Biochemist: A glycine sits mid-helix at this site, with another about a turn away on either side. The target is a DUF222 domain-containing protein from an Actinomycetota bacterium, and the binder is a nanobody, numbered sequentially along its chain.

Target: MTHEHEHETNHEDALAPAYVALDEAEVALADLEARCCKPERSPRMKALADTLADVRSGLGRVDDDHDAADQVYESLGDAGSQIGWLQVGCCAENRLPLYHTLLENLTLTQRTVKKATGGGH

Starting nanobody: QVQLVESGGGPVEAGGSLRLSCAASGRTSSIASYAWFRQAPGKEREFLSVLNVPLGTISIADSVKGRFTMSRDPAKITVYLQMNGLKPEDTAVYYCAATRELSLGPLTSVSDYGDWGQGTQVTVSS

The predicted pose of the binder on its target:
């Protein structure tokens, strides 16, 4: 009984794909940072990194805080805008697959949160 | 939470130009994509263009490519549709649409968008 329930019965299991997706997004961002060393771009990368950290912190509060899911959803929209701004003037080699990886994983995070918390109400 | 208001429509002579604006208000920082559609009398809404904000990409429908262009202002609160070489068949209500759903897809369907303006009429006289 208990081993069967660990797959379906709590938000931590339902949110596992979101945490995995955030890990992949963070790796892609670190890779972009390693490939681009223009000083004026560091604040943009920092802003996106901070937003991803806010998303991760919010995921941990979804069970305890009624507003956390909405805040996570909106922070993901902010991250999307920050990705768009980060691309302006980017000189990193082979950057397009990394931006697509970022967006793909943020999209998966958003869908996962919506599925885990938004059903039926 | 997001309100969209189109403006800039009106009568124009064939061959003329118009610039439509879509002003977004409310929770605009979370908008993931903006699109323009139009609906001529008796027809379904037709996709014209889309801006995918995270990708920074703009796609234009083949039927208007070369005549219509989409852009946004530096403050990112208004998107535009520049329409050149207008023809009587461009007569339609033009709609701005937006979604907060992140996507890598083409975003050319009406069902991709949850937020719509009330539309602005463009009438092209021959």
């Amino acid at each position: 009984m208990t081993h069967e329930h660990e797959h379906e019965t709590n938000h931590e299991d339902a949110l596992a794909p979101a945490y995995v997706a955030l890990d992949e997004a963070e790796v892609a961002l670190a890779d972009l940072e390693a490939r681009c060393c223009k000083p004026e771009r560091s604040p943009r990368m920092k802003a996106l990194a901070d937003t991803l950290a806010d998303v991760r912190s919010g995921l941990g509060r979804v069970d305890d805080d009624h507003d956390a899911a909405d805040q996570v959803y909106e922070s993901l929209g902010d991250a999307g805008s920050q990705i768009g701004w980060l691309q302006v003037g980017c000189c990193a080699e082979n950057r397009l697959p990394l931006y697509h990886t970022l967006l793909e994983n943020l999209t998966l995070t958003q869908r996962t949160v919506k599925k885990a918390t938004g059903g039926g109400h | 939470q997001v309100q969209l208001v189109e403006s800039g429509g009106g009568p124009v002579e064939a061959g003329g130009s118009l610039r439509l604006s879509c002003a977004a208000s409310g929770r605009t920082s979370s908008i993931a994509s903006y699109a323009w559609f139009r609906q001529a009398p008796g027809k379904e809404r037709e996709f014209l263009s889309v801006l995918n904000v995270p990708l920074g990409t703009i796609s234009i429908a083949d039927s208007v490519k070369g005549r219509f262009t989409m852009s946004r202002d530096p403050a990112k609160i208004t998107v535009y549709l520049q329409m050149n070489g207008l023809k009587p068949e461009d007569t339609a209500v033009y709609y701005c649409a937006a979604t907060r759903e992140l996507s890598l897809g083409p975003l050319t369907s009406v069902s991709d968008y949850g937020d719509w303006g009330q539309g602005t009429q463009v009438t092209v006289s021959s």

How do they meet?

Structural biologist: All structures and binding outcomes here come from computation, not measurement. The nanobody's CDR1 lies by target Glu74 and Asp78, CDR2 by Gly80 and Gln87, and CDR3 mainly along a second helix, from Leu103 to Lys114. Each variant is compared with the baseline, the best design so far.

Biochemist: What happens with binder Leu102 to Tyr and Leu104 to Trp?

Structural biologist: A large predicted loss. In the baseline, Leu102 rests against target Leu103, Leu106, Thr107 and Gln110, and Leu104 against target Leu103 and Glu104. The aromatics may be too bulky, but the variant has no reliable placement to inspect.

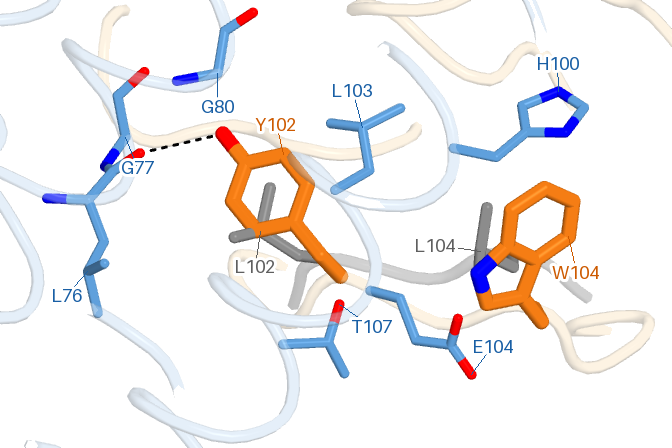
Leu102 to Tyr and Leu104 to Trp near target Leu103 and Thr107, with old side chains gray, new ones orange and target residues blue. Here and below, any dashes link polar atoms that lie close in one sampled model; the text follows the consensus of the predictions, so the two can differ.

Biochemist: And Arg100 to His with Ser103 to Trp?

Structural biologist: Predicted binding is much weaker. Arg100 lies against target Tyr73 and hydrogen-bonds through backbone to Gln110, while binder Ser103 only grazes the target. The variant's position is uncertain, and neither mutation can be singled out.

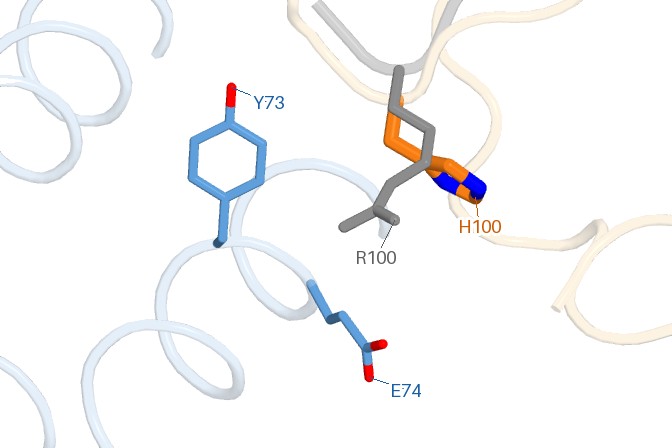
Arg100 to His beside target Tyr73 and Glu74.

Biochemist: What about Arg27 to Lys and Thr99 to Ser?

Structural biologist: That is a predicted gain, and both enter the baseline. Lysine keeps the positive charge and the salt bridge to target Glu74, and neither residue at 99 makes a lasting target contact. The contacts don't explain the gain.

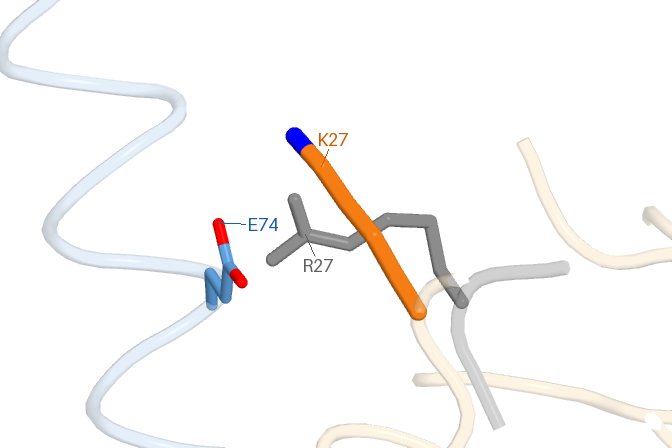
Arg27 to Lys beside target Glu74.

Biochemist: How do Ser29 to Gly and Arg100 to Thr fare?

Structural biologist: The pair is predicted to be harmful. Glycine has no hydroxyl, and the hydrogen bond to target Asp78 goes. Threonine gives up arginine's contact with target Tyr73 and the salt bridge it makes to Asp70 in this baseline. Both positions keep their backbone hydrogen bonds.

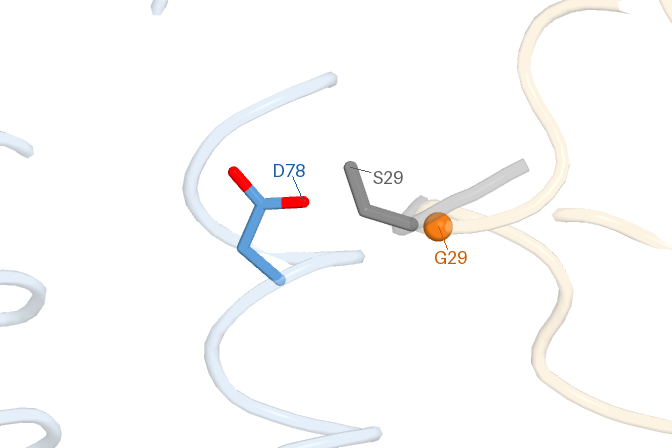
Ser29 to Gly beside target Asp78.

Biochemist: And Arg100 to Ser alone?

Structural biologist: Predicted binding is weaker. The backbone bond to target Gln110 survives, but the Asp70 and Tyr73 contacts go, and binder Ser30 comes off target Glu74 and Gly77. A short side chain at 100 probably supports this end of the interface less well.

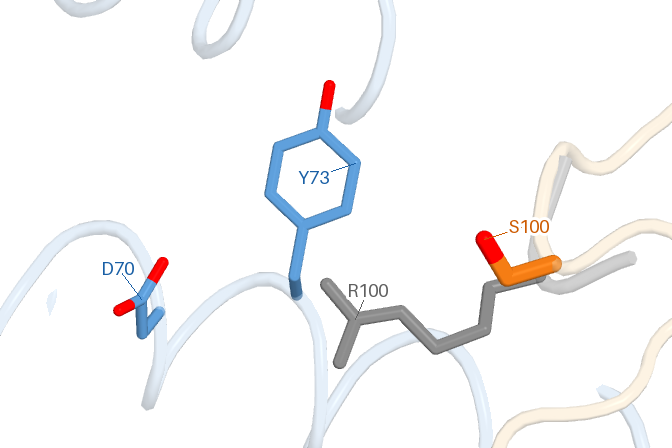
Arg100 to Ser near target Asp70 and Tyr73.

Biochemist: What of Glu101 to Tyr with Leu104 to Glu?

Structural biologist: A predicted loss. Tyr101 touches target Tyr73 and His121, but trades the salt bridge with Lys114 for a hydrogen bond. The binder's new Glu104 keeps leucine's contacts while bringing a negative charge close to the target's own Glu104. Either electrostatic change could be responsible.

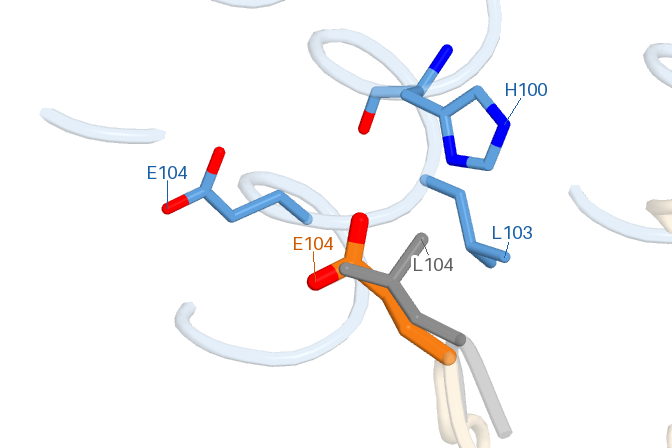
Leu104 to Glu near target His100, Leu103 and Glu104.

Biochemist: What does Leu55 to Gln do?

Structural biologist: It is predicted to be helpful, and joins the baseline. Glutamine leans on target Leu103 as leucine does. Elsewhere, binder Ser30 gains a backbone hydrogen bond to target Asp78, and binder Leu102 loses contact with target Leu103. A polar residue fits at 55, though its own contacts don't show why it helps.

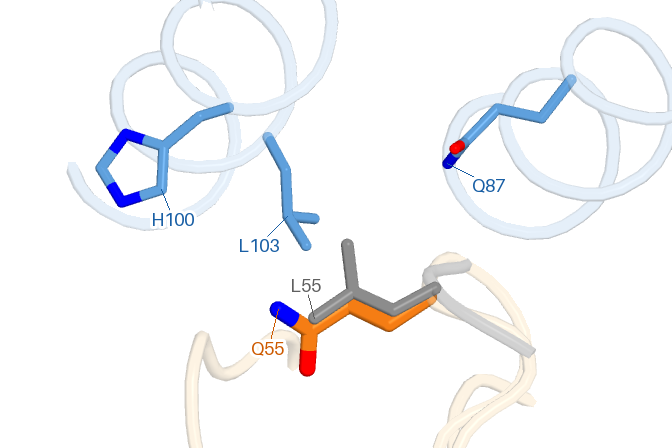
Leu55 to Gln near target Gln87, His100 and Leu103.

Biochemist: And Pro54 to Tyr with Leu104 to Asn?

Structural biologist: Predicted binding is far weaker, with no dependable pose. Pro54 normally sits on target Gly80 and Leu103, with a backbone hydrogen bond to Gln87. Glycine lets a partner come very close to a helix, which may suit proline's compact ring better than tyrosine's. Asparagine also removes a hydrophobic side chain from beside target His100 and Leu103.

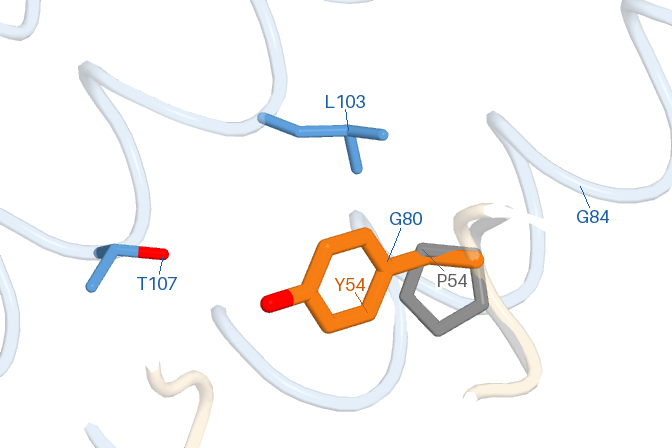
Pro54 to Tyr near target Gly80, Gly84 and Leu103.

Biochemist: How about Val53 to Pro and Pro54 to Asn?

Structural biologist: They bring a large predicted loss. Val53 ordinarily contacts target Ser81, next to the proline's seat on Gly80. Moving the proline back one position may reshape the loop, but the variant cannot be placed with confidence.

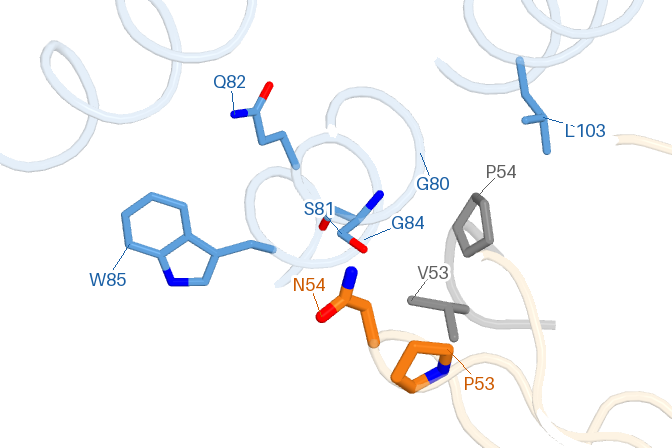
Val53 to Pro and Pro54 to Asn, laid onto the baseline's pose near target Gly80, Ser81 and Gly84.

Biochemist: What comes of Leu102 to His and Leu104 to Trp?

Structural biologist: The combination is predicted to be very harmful, and no clear binding arrangement emerges. Between them, the baseline's two leucines cover target Leu76, Leu103 and Leu106. Polar histidine and bulky tryptophan plausibly match that hydrophobic patch poorly, though their effects can't be separated.

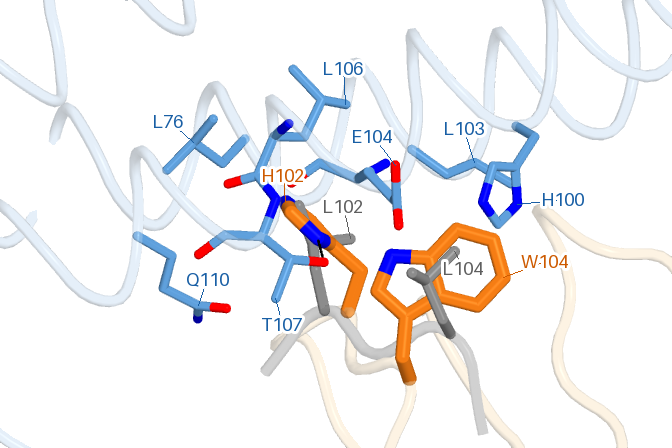
Leu102 to His and Leu104 to Trp near target Leu76, Leu103 and Leu106.

Biochemist: And Ser30 to Tyr with Pro54 to Gly?

Structural biologist: Predicted binding is much weaker. Glycine only brushes the surface proline covers, and loses the backbone bond to target Gln87. Tyr30 keeps target Glu74 but loses Gly77 and Asp78, and binder Ser29 loses its bond to target Ser81. Both loops seem to loosen.

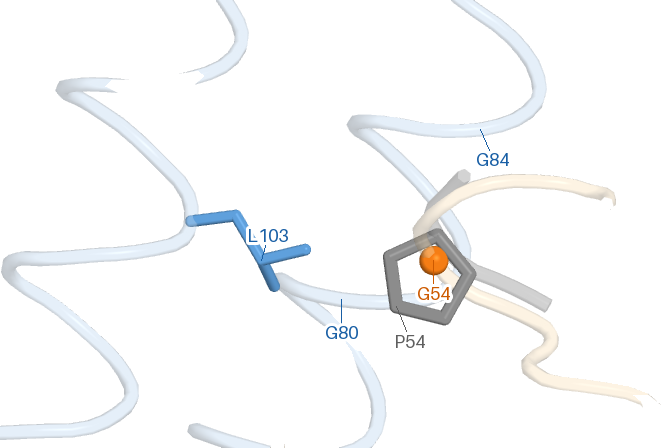
Pro54 to Gly near target Gly80, Gly84 and Leu103.

Biochemist: What about Ile31 to Leu and Pro54 to Phe?

Structural biologist: Another large predicted loss. In the baseline, these positions make backbone hydrogen bonds to target Ser81 and Gln87, respectively. Phenylalanine may hold the loop off the helix, although there is no trustworthy pose to confirm that or to clear Leu31.

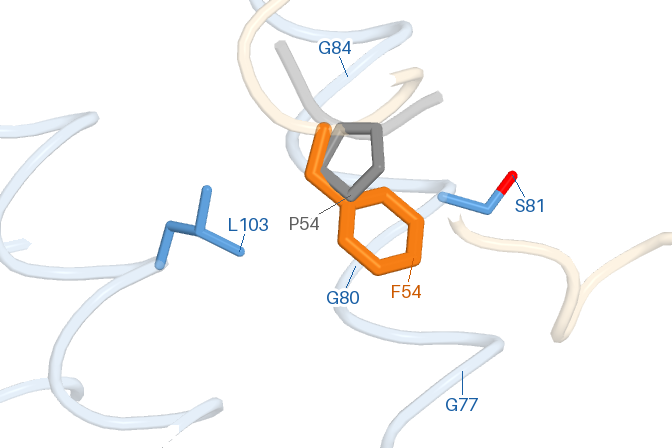
Pro54 to Phe near target Gly80, Ser81 and Gly84.

Biochemist: How do Ser29 to Thr and Leu102 to Phe turn out?

Structural biologist: They are predicted to be strongly harmful. Threonine loses the hydrogen bond to target Asp78 despite having a hydroxyl. Phe102 still covers target Leu76, Leu106 and Thr107, and adds Gly80 and Leu103. However, binder Ser30 leaves target Glu74 and Gly77, and binder Arg100 loses its bond to target Gln110. The extra bulk at either position may displace its neighbors.

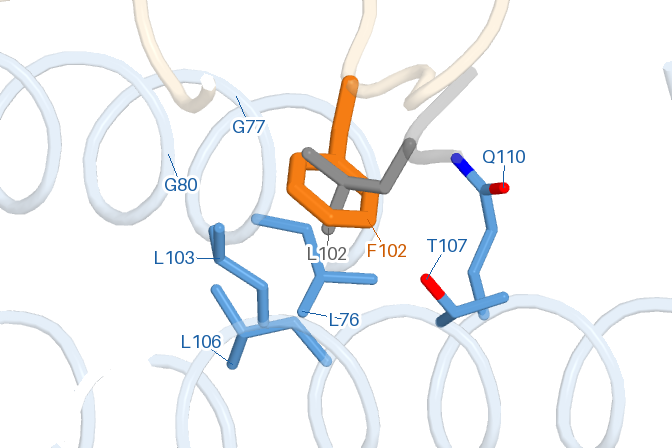
Leu102 to Phe among target Leu76, Gly80, Leu103 and Leu106.

Biochemist: And Lys27 to Arg with Arg100 to Lys?

Structural biologist: That is predicted to be harmless, with binding about the same, so the baseline stays. Position 27 keeps its salt bridge to target Glu74. Arg100 has only its backbone bond to target Gln110 in this baseline; lysine keeps that and also pairs with Glu74. An extra salt bridge need not help, perhaps because pairing charges costs them contact with water.

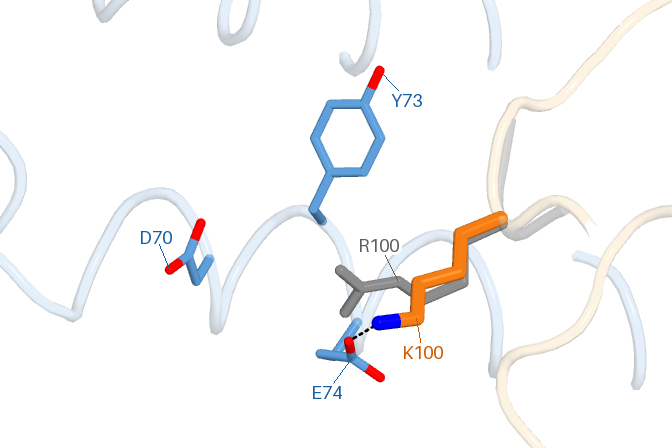
Arg100 to Lys near target Asp70, Tyr73 and Glu74.

Biochemist: What happens with Ser29 to Leu and Pro54 to Ala?

Structural biologist: The predicted loss is large. Leu29 hardly reaches the target, forfeiting serine's hydrogen bonds to Asp78 and Ser81. Alanine still meets target Gly80 and Leu103 but lacks the backbone bond to Gln87, suggesting that proline's rigidity helps position the loop.

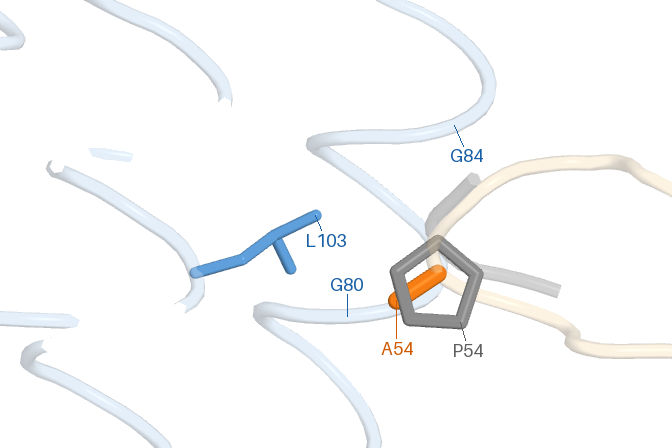
Pro54 to Ala near target Gly80, Gly84 and Leu103.

Biochemist: And Ser30 to Asn with Arg100 to Tyr?

Structural biologist: Predicted binding is stronger, and both are kept. Asn30 retains serine's contacts with target Glu74 and Gly77 and its backbone bond to Asp78, and now also rests against Asp78. Tyr100, like arginine, shows only the backbone bond to target Gln110. The added contact may help, but neither mutation is tested alone.

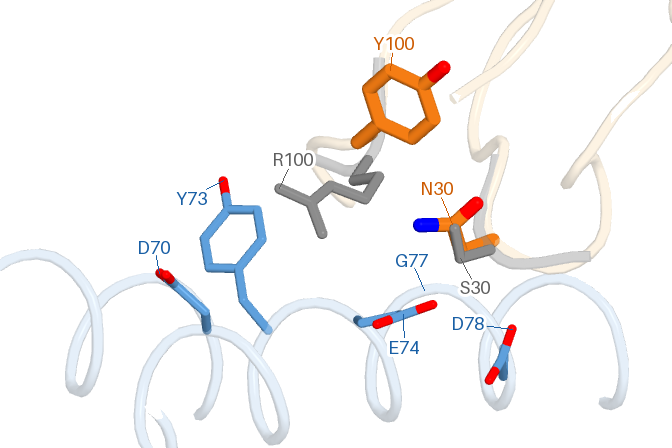
Ser30 to Asn and Arg100 to Tyr near target Tyr73, Glu74, Gly77 and Asp78.

Biochemist: Which design is best overall?

Structural biologist: The one carrying Arg27 to Lys, Ser30 to Asn, Leu55 to Gln, Thr99 to Ser and Arg100 to Tyr. Its predicted binding is far stronger than the starting nanobody's, and its interface is modelled with confidence.

Its sequence: QVQLVESGGGPVEAGGSLRLSCAASGKTSNIASYAWFRQAPGKEREFLSVLNVPQGTISIADSVKGRFTMSRDPAKITVYLQMNGLKPEDTAVYYCAASYELSLGPLTSVSDYGDWGQGTQVTVSS

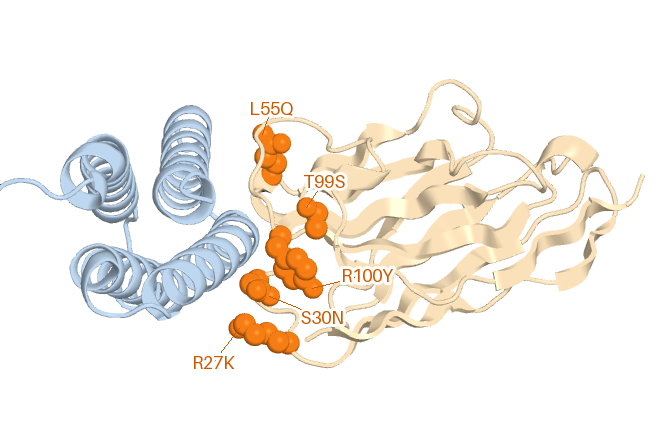
The final complex, with the target pale blue, the binder pale orange and side chains that differ from the start as orange spheres.

Biochemist: So what does this target want from a binder?

Structural biologist: The predictions favor a compact, rigid proline at binder position 54 over target Gly80, and leucines at 102 and 104 on the target's leucine patch. Around them, they favor a positive charge at 27 for target Glu74, serine at 29 for target Asp78, and glutamate at 101 for target Lys114. Glutamine is preferred to leucine at 55, and asparagine at 30 does well alongside tyrosine at 100.

They disfavor replacing Pro54 or Ser29, rings at 102, a short side chain at 100, and a negative charge facing target Glu104. Most of these lessons rest on paired mutations; only glutamine at 55 and serine at 100 are judged on their own.